Researcher: The target is a DUF3297 domain-containing protein from Malikia, or possibly one domain of it: MSDNRPALPDHLSIDPRSPHHVAAVFEHDIGILFNGKDRSDVCEYCISEGWVKVPAGKTVDRKGFPLLIKLKGQVEVFYR

The starting antibody Fv, numbered sequentially along each chain, is: VH: QVQLQQSGPELEKPGASVKISCKASGYNIDHSIINWVKQSHGKSLEWIGLIYSFNGRTSYNQKFRGKATLTVDKSSSTAYMDLLSLTSEDSAVYFCARRLTMSRFFHYWGSGTPVTVSS VL: DIELTQSPAIMSASPGEKVTMTCSASSSVNYAHWYQQKSGTSPKRWIYDSSKLASGVPGRFSGSGSGNSYSLTISSVEAEDDATYYCQQSFFYPYTFGSGTKVEIK

Computed backbone of the complex, before any changes:
Amino acid sequence: MSDNRPALPDHLSIDPRSPHHVAAVFEHDIGILFNGKDRSDVCEYCISEGWVKVPAGKTVDRKGFPLLIKLKGQVEVFYR
Amino acid sequence: QVQLQQSGPELEKPGASVKISCKASGYNIDHSIINWVKQSHGKSLEWIGLIYSFNGRTSYNQKFRGKATLTVDKSSSTAYMDLLSLTSEDSAVYFCARRLTMSRFFHYWGSGTPVTVSS
Amino acid sequence: DIELTQSPAIMSASPGEKVTMTCSASSSVNYAHWYQQKSGTSPKRWIYDSSKLASGVPGRFSGSGSGNSYSLTISSVEAEDDATYYCQQSFFYPYTFGSGTKVEIK
Repeated sequence: MSDNRPALPDHLSIDPRSPHHVAAVFEHDIGILFNGKDRSDVCEYCISEGWVKVPAGKTVDRKGFPLLIKLKGQVEVFYR
Repeated sequence: QVQLQQSGPELEKPGASVKISCKASGYNIDHSIINWVKQSHGKSLEWIGLIYSFNGRTSYNQKFRGKATLTVDKSSSTAYMDLLSLTSEDSAVYFCARRLTMSRFFHYWGSGTPVTVSS
Repeated sequence: DIELTQSPAIMSASPGEKVTMTCSASSSVNYAHWYQQKSGTSPKRWIYDSSKLASGVPGRFSGSGSGNSYSLTISSVEAEDDATYYCQQSFFYPYTFGSGTKVEIK
């Protein structure tokens, strides 16, 4: 049986304003391993560059949006 | 079809405890993130907490620490919530819901478990 | 905790009318989600990531917003849209829900 879920991209953001937001994949449950550990707080990833972005507490940027911090490491993604 | 089947209605006295179940079918619960939500009087929705099914890690709304305890049994594909020391303020409908990991959207909701605490 | 204020609490509409409801967050979030709940049932997935319709949601529904201001619009209401709609933020812990907008179709 074929898997009809779209391929997970190299770079993905949950931010609807981001050019890396790919609406079709968010209909499914995406799992992210960061350095081999499952993380539930990832807001953006890039596999080829080896990083994830996660919230920096409740800190906001100049426009009042939540600030993310980048963590460098090995990224693996899959559908759950 | 994907379903989250919850245990049936509970009628309890003040001071009692209750254990609510949420059984998954049609998918593998092992990697699910199961959330619990309280709905008072068919209106207010309050997030209680979540549990990672595969390792049992939890995160609680501070308001419900000491009131609610979340567990999971992977062999039966069932998540549980224990409510302790019931009072009339605990009377509500309790839902489990499967959260998507990245978008954090509650994709599937359980059938709901009404809990009534008589005074 | 991030408080979500929904407005209006209750609205009435006739079939064919356009309705809009709002969800205002006490501080900025990245996105908001919406759930539909009919009387006596569980909430259902409706709109996620501010603007994306869940599978099976009629195209007359739309969502928009960013930061601390979000909205749900029904371009032409139908009788089946009689329900309560809840917004949710799930970006920061604890997750929080709006108090709901009840839409009554006449």

Where does it sit?

Modeller: The target's site includes nonpolar residues such as Ile14, Phe26, Ile30 and Tyr45, a helical stretch from Ala23 to Glu27, and loops carrying Asp29, Asp38, Ser40, Phe65 and Pro66. VH CDR-H3 lies across the nonpolar residues and Asp29, CDR-H2 meets Asp38 and Ser40, and VL faces the helix and the Pro66 loop. All structures and binding outcomes here are computed, with no experiment behind them.

Researcher: What do VL Asn30Tyr and VL Phe92Tyr do together?

Modeller: The mutant is expected to be a stronger binder and becomes the parent sequence. In CDR-L1, VL Asn30 only grazes the target's Ile14 to Arg17 and Pro66, and tyrosine is similarly loose against Ile14, Asp15 and Phe65. In CDR-L3, VL Tyr92 keeps phenylalanine's contact with Pro66 but loses Lys58. Elsewhere, the VL Ser55 backbone gains a hydrogen bond to Glu27. These small changes don't clearly explain the gain, and neither mutation can be credited alone.

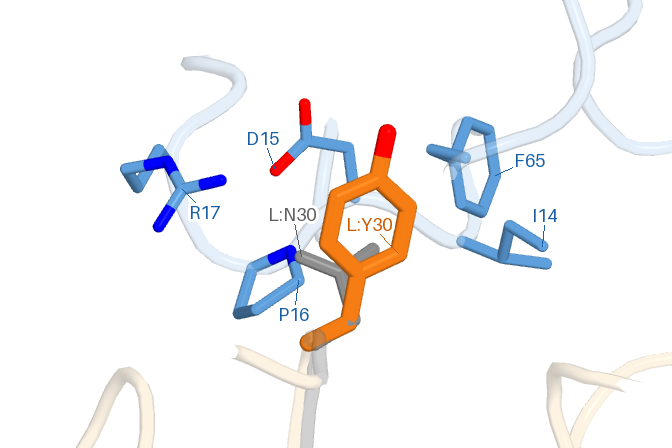
VL Asn30Tyr near target Ile14, Asp15, Pro16, Arg17 and Phe65, with the old binder laid onto the new pose, the old side chain gray, the new one orange and target residues blue. Only one of the repeated predictions is pictured each time, with dashes for its possible hydrogen bonds; the text counts only contacts that most of the models share.

Researcher: And VH Met102Leu with VL Tyr30Asn?

Modeller: Predicted binding is greatly reduced, and no reliable pose emerges. In the parent sequence, VH Met102 reaches from CDR-H3 among the target's Leu12, Ile14, Phe26, Ile30, Ile32, Cys43 and Tyr45. The starting design accommodates VL Asn30, so I suspect the leucine, whose shorter, branched side chain may not fit where flexible methionine does. The pairing leaves that unproven.

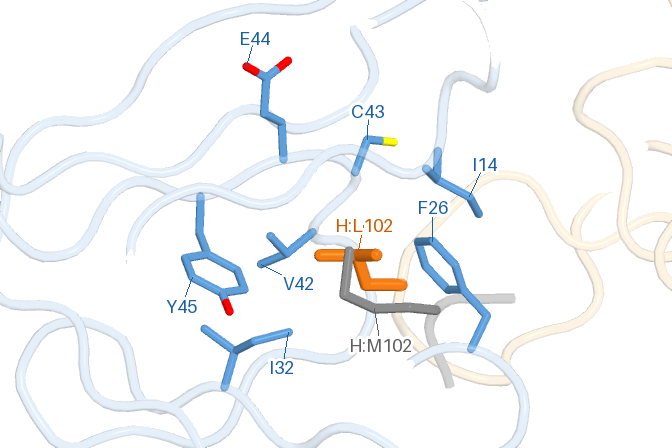
VH Met102Leu among target residues including Ile14, Phe26, Ile32, Cys43 and Tyr45.

Researcher: How about VH Ile33Phe and VH Ser103Thr?

Modeller: That mutant underperforms in silico. In CDR-H1, phenylalanine rests against the target's Ser40, which isoleucine only brushes, but VH Tyr52 and Thr101 lose their packing there. In CDR-H3, threonine still touches Phe26 but lacks serine's hydrogen bond to its backbone. Crowding near Ser40 or the missing bond could be responsible, despite new bonds from VH Tyr52 to Asp38 and Arg80.

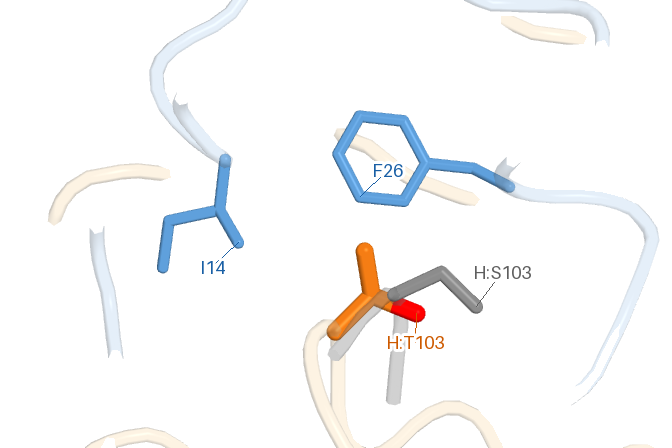
VH Ser103Thr beside target Ile14 and Phe26.

Researcher: What happens with VH His31Trp plus VH Leu100Ile?

Modeller: It is expected to be a much weaker binder, with no dependable placement on the target. VH His31 in CDR-H1 hydrogen-bonds to the target's Asp38 and Arg80, while VH Leu100 in CDR-H3 lies along Glu27, His28 and Asp29. Tryptophan may be too bulky for that polar spot, or isoleucine's branching near the backbone may disturb the loop.

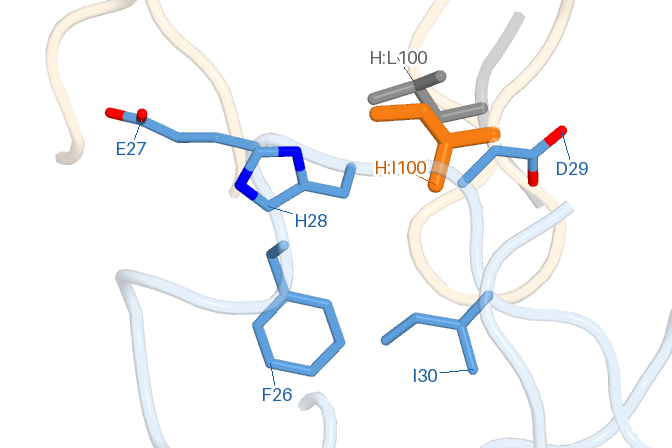
VH Leu100Ile beside the target stretch from Phe26 to Ile30.

Researcher: Take VH Arg104Leu with VL Tyr92Trp.

Modeller: The pair is predicted to be harmful. VH Arg104 in CDR-H3 hardly reaches the target's Cys43, whereas leucine settles against Ile14. VL Trp92 trades Pro66 for Lys63 and Phe65. The binder shifts, and VH Thr101 loses its backbone hydrogen bond to Asp29. The new packing may come at the expense of the overall fit.

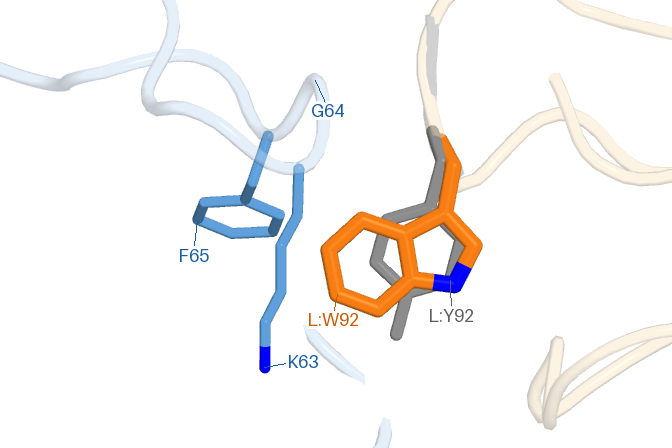
VL Tyr92Trp near target Lys63, Gly64 and Phe65, with the old binder laid onto the new pose.

Researcher: What about VH Ile33Leu and VH Thr101Ala?

Modeller: Predicted binding is essentially unchanged, so the parent sequence stays. Alanine in CDR-H3 gives up threonine's side-chain hydrogen bond to the target's Asp29 and its packing on Ser40, but keeps the backbone bond to Asp29. VH Leu33 now leans on Ser40, and VH Tyr52 bonds to Asp38. The threonine hydroxyl looks dispensable here, though those gains may mask a cost.

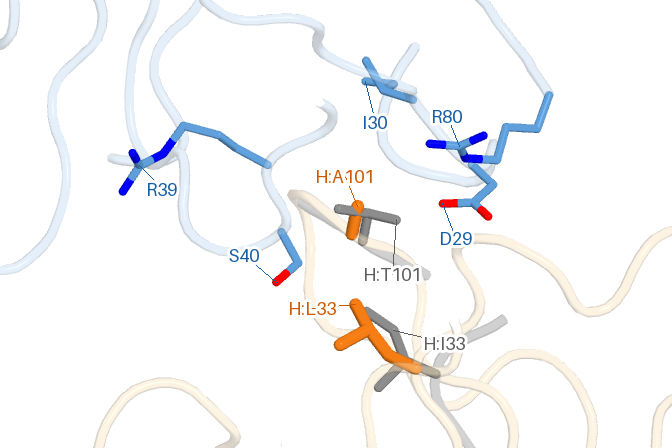
VH Thr101Ala and VH Ile33Leu near target Asp29, Ile30, Arg39, Ser40 and Arg80.

Researcher: And VL Tyr92His alone?

Modeller: Predicted binding is reduced. Histidine hydrogen-bonds to the backbone of the target's Gly64 but leaves Pro66, and VL Tyr48 loses its contact with Phe26. Aromatic rings often stack well on proline, so the smaller, more polar histidine may be a poorer partner for this loop.

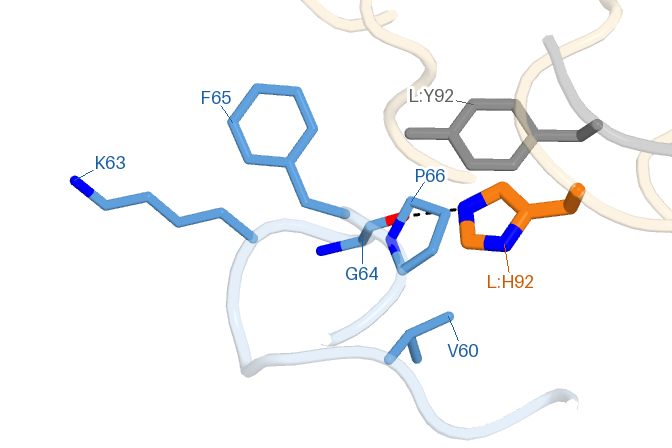
VL Tyr92His beside target Val60, Lys63, Gly64, Phe65 and Pro66.

Researcher: How does VL Ser55Arg fare?

Modeller: It underperforms the parent sequence in silico. This CDR-L2 residue exchanges a backbone hydrogen bond to the target's Glu27 for a salt bridge with it. A surface salt bridge may not repay the cost of stripping water from both charges and restraining a long side chain.

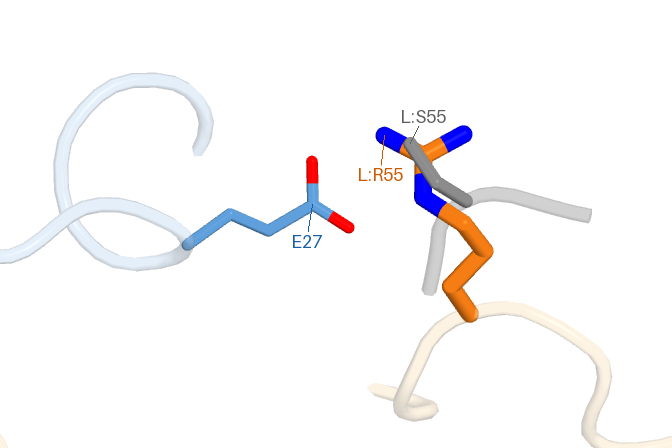
VL Ser55Arg beside target Glu27.

Researcher: What of VH Arg99Tyr with VL Tyr30His?

Modeller: The combination is predicted to be very harmful, leaving no trustworthy pose. In the parent sequence, VH Arg99 only skims the target's Ser40, and VL Tyr30 is just as loosely placed near Ile14, so the contacts don't explain the loss. The arginine might help shape CDR-H3.

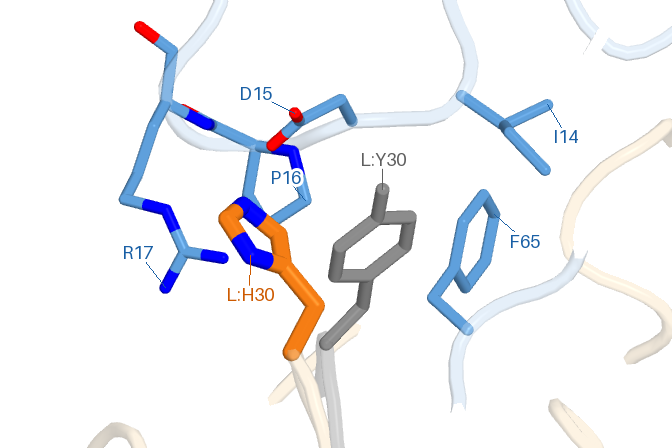
VL Tyr30His near target Ile14 to Arg17 and Phe65, with the mutant laid onto the parent sequence's pose.

Researcher: And VL Tyr30Gln with VL Ser55Asn?

Modeller: Predicted binding is sharply reduced, and the complex cannot be modelled with confidence. Glutamine removes the ring near the target's Ile14 and Phe65, while asparagine alters the residue whose backbone bonds to Glu27. VL Tyr30 may matter more than its light contacts suggest, but either mutation could be the cause.

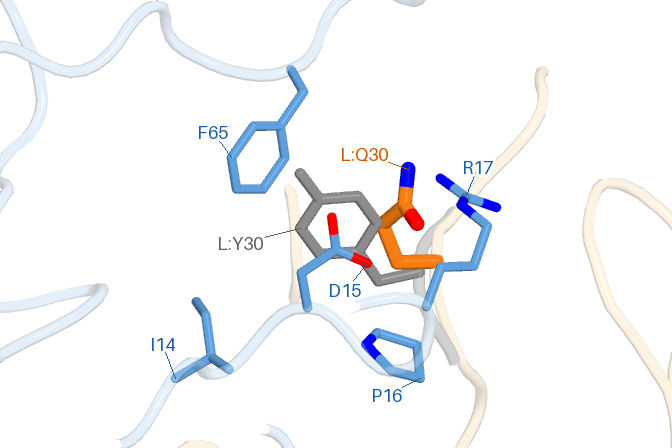
VL Tyr30Gln near target Ile14 to Arg17 and Phe65, with the mutant laid onto the parent sequence's pose.

Researcher: What do VH Leu100Met and VH Ser103Leu give?

Modeller: A weaker binder is expected. Methionine keeps the target's His28 and Asp29 but loses Glu27. VH Leu103 touches Phe26 without serine's hydrogen bond to its backbone, and VL Tyr92 comes off Pro66. Both replacements of VH Ser103 lose that bond, which suggests a small hydroxyl suits the spot, though neither comes alone.

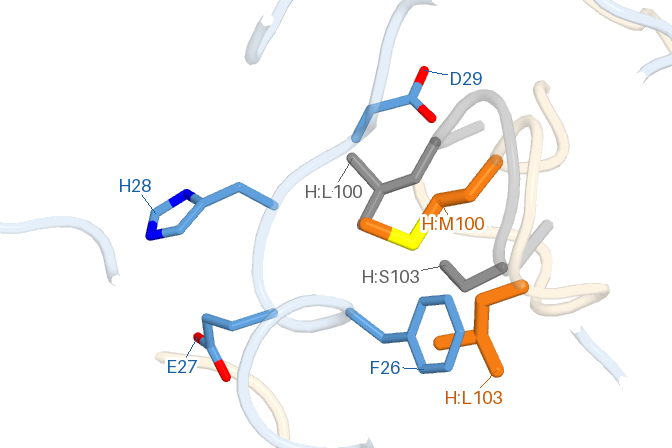
VH Leu100Met and VH Ser103Leu beside target Phe26, Glu27, His28 and Asp29.

Researcher: How about VL Lys52Met?

Modeller: It outperforms the parent sequence in silico and takes its place. In CDR-L2, lysine touches the target's Ala23, while methionine covers both Ala23 and Ala24. An uncharged, greasy side chain plausibly suits these helical alanines better. The binder also shifts, bringing VH Tyr52 onto Asp41 and VH Phe54 onto Ser40. VH Thr101 loses its bonds to Asp29 and VL Tyr92 leaves Pro66, so those contacts are not essential in every pose.

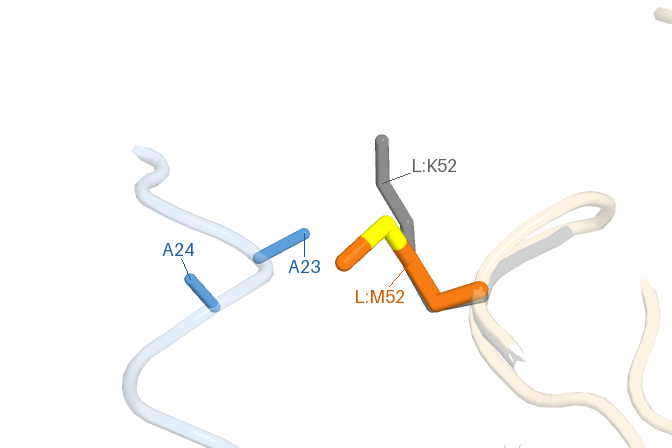
VL Lys52Met beside target Ala23 and Ala24.

Researcher: And VH Phe54Thr?

Modeller: This mutation is predicted to be harmful. The CDR-H2 phenylalanine lies across the target's Arg39, Ser40 and Asp41, whereas threonine makes no lasting contact, and neighbouring VH Tyr52 loses Asp41. Threonine is probably too short to reach this loop, and added packing by VL Phe91 on Ile14 and Pro66 does not make up for it.

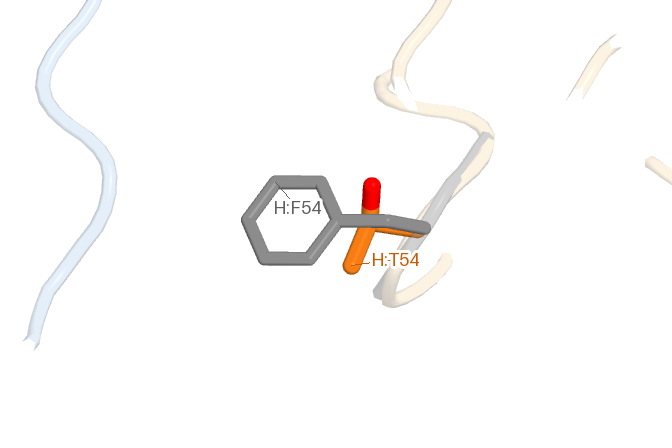
VH Phe54Thr, with the old binder laid onto the new pose and no target residue near enough to draw.

Researcher: What about VL Tyr30Thr with VL Tyr48Lys?

Modeller: That mutant underperforms by a wide margin in silico. VL residue 30 moves from the target's Arg17 to Pro16. The framework residue VL Tyr48 hydrogen-bonds to the Ala23 backbone and rests against Glu27, while lysine just lies against Phe26. VL Arg45 also loses a salt bridge to Glu27, and VL Asp49 its bond to His21. The hold on the helix seems to loosen, though the threonine may contribute too.

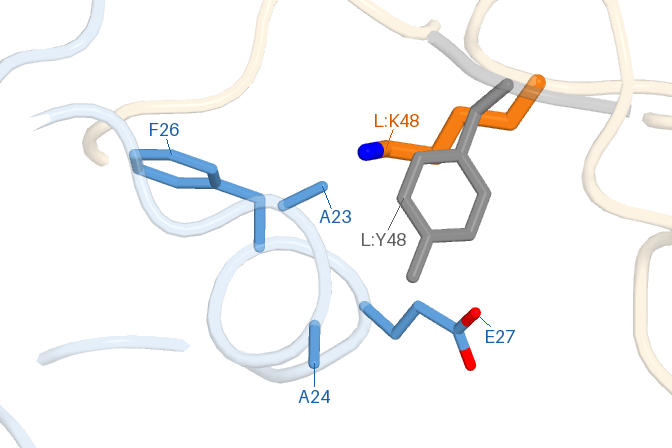
VL Tyr48Lys beside target Ala23, Ala24, Phe26 and Glu27.

Researcher: And VL Tyr30Lys with VL Asp49Gly?

Modeller: A far weaker binder is expected. Lysine gives up the target's Arg17 and only brushes Ile14, Asp15, Pro66 and Leu68. Glycine in CDR-L2 has no side chain to keep aspartate's hydrogen bond to His21 or its contact with Ala23. The binder shifts, and new VH hydrogen bonds to Ser40 and Asp29 apparently cannot offset the losses on VL.

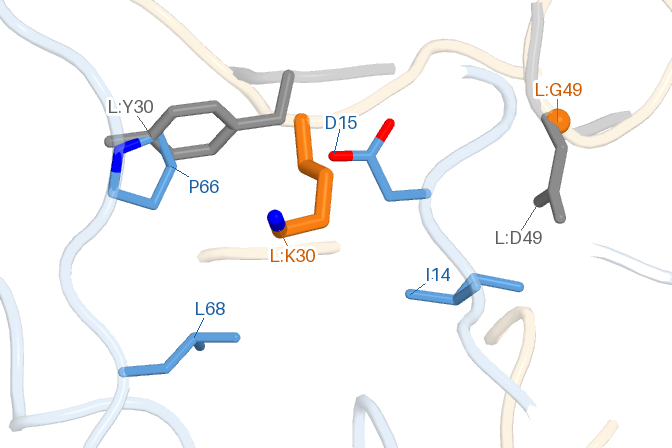
VL Tyr30Lys and VL Asp49Gly with target Ile14, Asp15, Pro66 and Leu68, the old binder laid onto the new pose.

Researcher: What happens with VH Tyr52Leu and VH Phe54Gln?

Modeller: Predicted binding is improved, and this mutant becomes the parent sequence. Leucine keeps the target's Ser40 and releases Asp41. Glutamine, longer than threonine, reaches Asp38 in place of phenylalanine's contacts with Arg39 to Asp41. As the pose shifts, VH Arg99 bonds to the Ser40 backbone, VH Leu100 meets Glu27, and VH Thr101 regains its backbone bond to Asp29. A slimmer CDR-H2 may let CDR-H3 seat better, but the two mutations' shares are unknown.

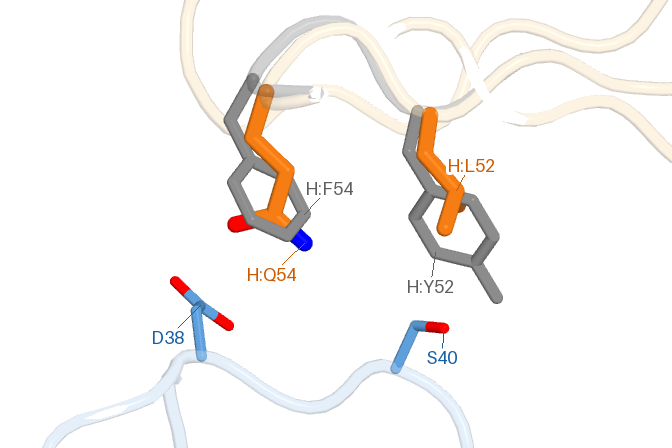
VH Tyr52Leu and VH Phe54Gln beside target Asp38 and Ser40, with the old binder laid onto the new pose.

Researcher: Which design comes out best overall?

Modeller: That one, which carries VH Tyr52Leu and Phe54Gln with VL Asn30Tyr, Lys52Met and Phe92Tyr. It is expected to be a much stronger binder than the starting design, and its interface is confidently modelled. Its sequence is: VH: QVQLQQSGPELEKPGASVKISCKASGYNIDHSIINWVKQSHGKSLEWIGLILSQNGRTSYNQKFRGKATLTVDKSSSTAYMDLLSLTSEDSAVYFCARRLTMSRFFHYWGSGTPVTVSS VL: DIELTQSPAIMSASPGEKVTMTCSASSSVYYAHWYQQKSGTSPKRWIYDSSMLASGVPGRFSGSGSGNSYSLTISSVEAEDDATYYCQQSFYYPYTFGSGTKVEIK

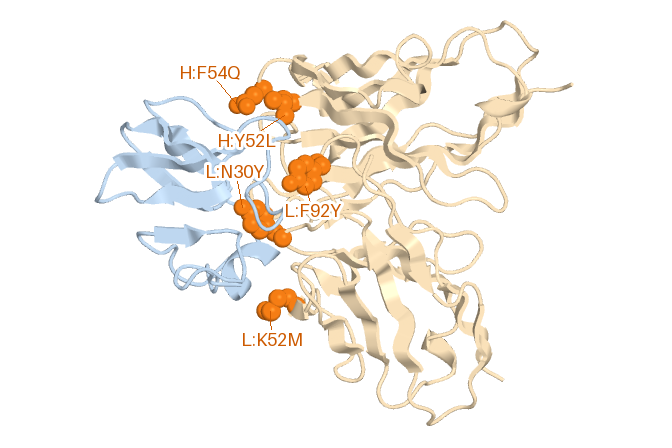
The whole final complex, with the target pale blue, the binder pale orange and side chains that differ from the start shown as orange spheres.

Researcher: So what does this target want from a binder?

Modeller: The predictions favor a flexible nonpolar side chain, VH Met102, in the target's patch around Ile14, Phe26, Ile30 and Tyr45. Around it, VH Leu100 lines Glu27 to Asp29, VH Arg98 pairs with Asp29, and hydrogen bonds run from VH Thr101 to Asp29, VH Ser103 to the Phe26 backbone and VH His31 to Asp38. In CDR-H2 they favor leucine at 52 together with glutamine at 54, which still reaches the Asp38 loop.

On VL, they favor methionine at 52 against the helical alanines, Tyr48 against Phe26 and Glu27, Asp49 bonded to His21, and serine at 55. Aromatic rings at VL 30, 91 and 92 cover Ile14 and Pro66, with Tyr30 now spanning Ile14 to Pro16, Phe65 and Pro66. Every mutant replacing that tyrosine fares far worse in silico, although each has a second mutation.

The clearest things to avoid, on these predictions, are threonine at VH 54, histidine at VL 92 and arginine at VL 55. The last two show that a new hydrogen bond or salt bridge can accompany a poorer overall fit.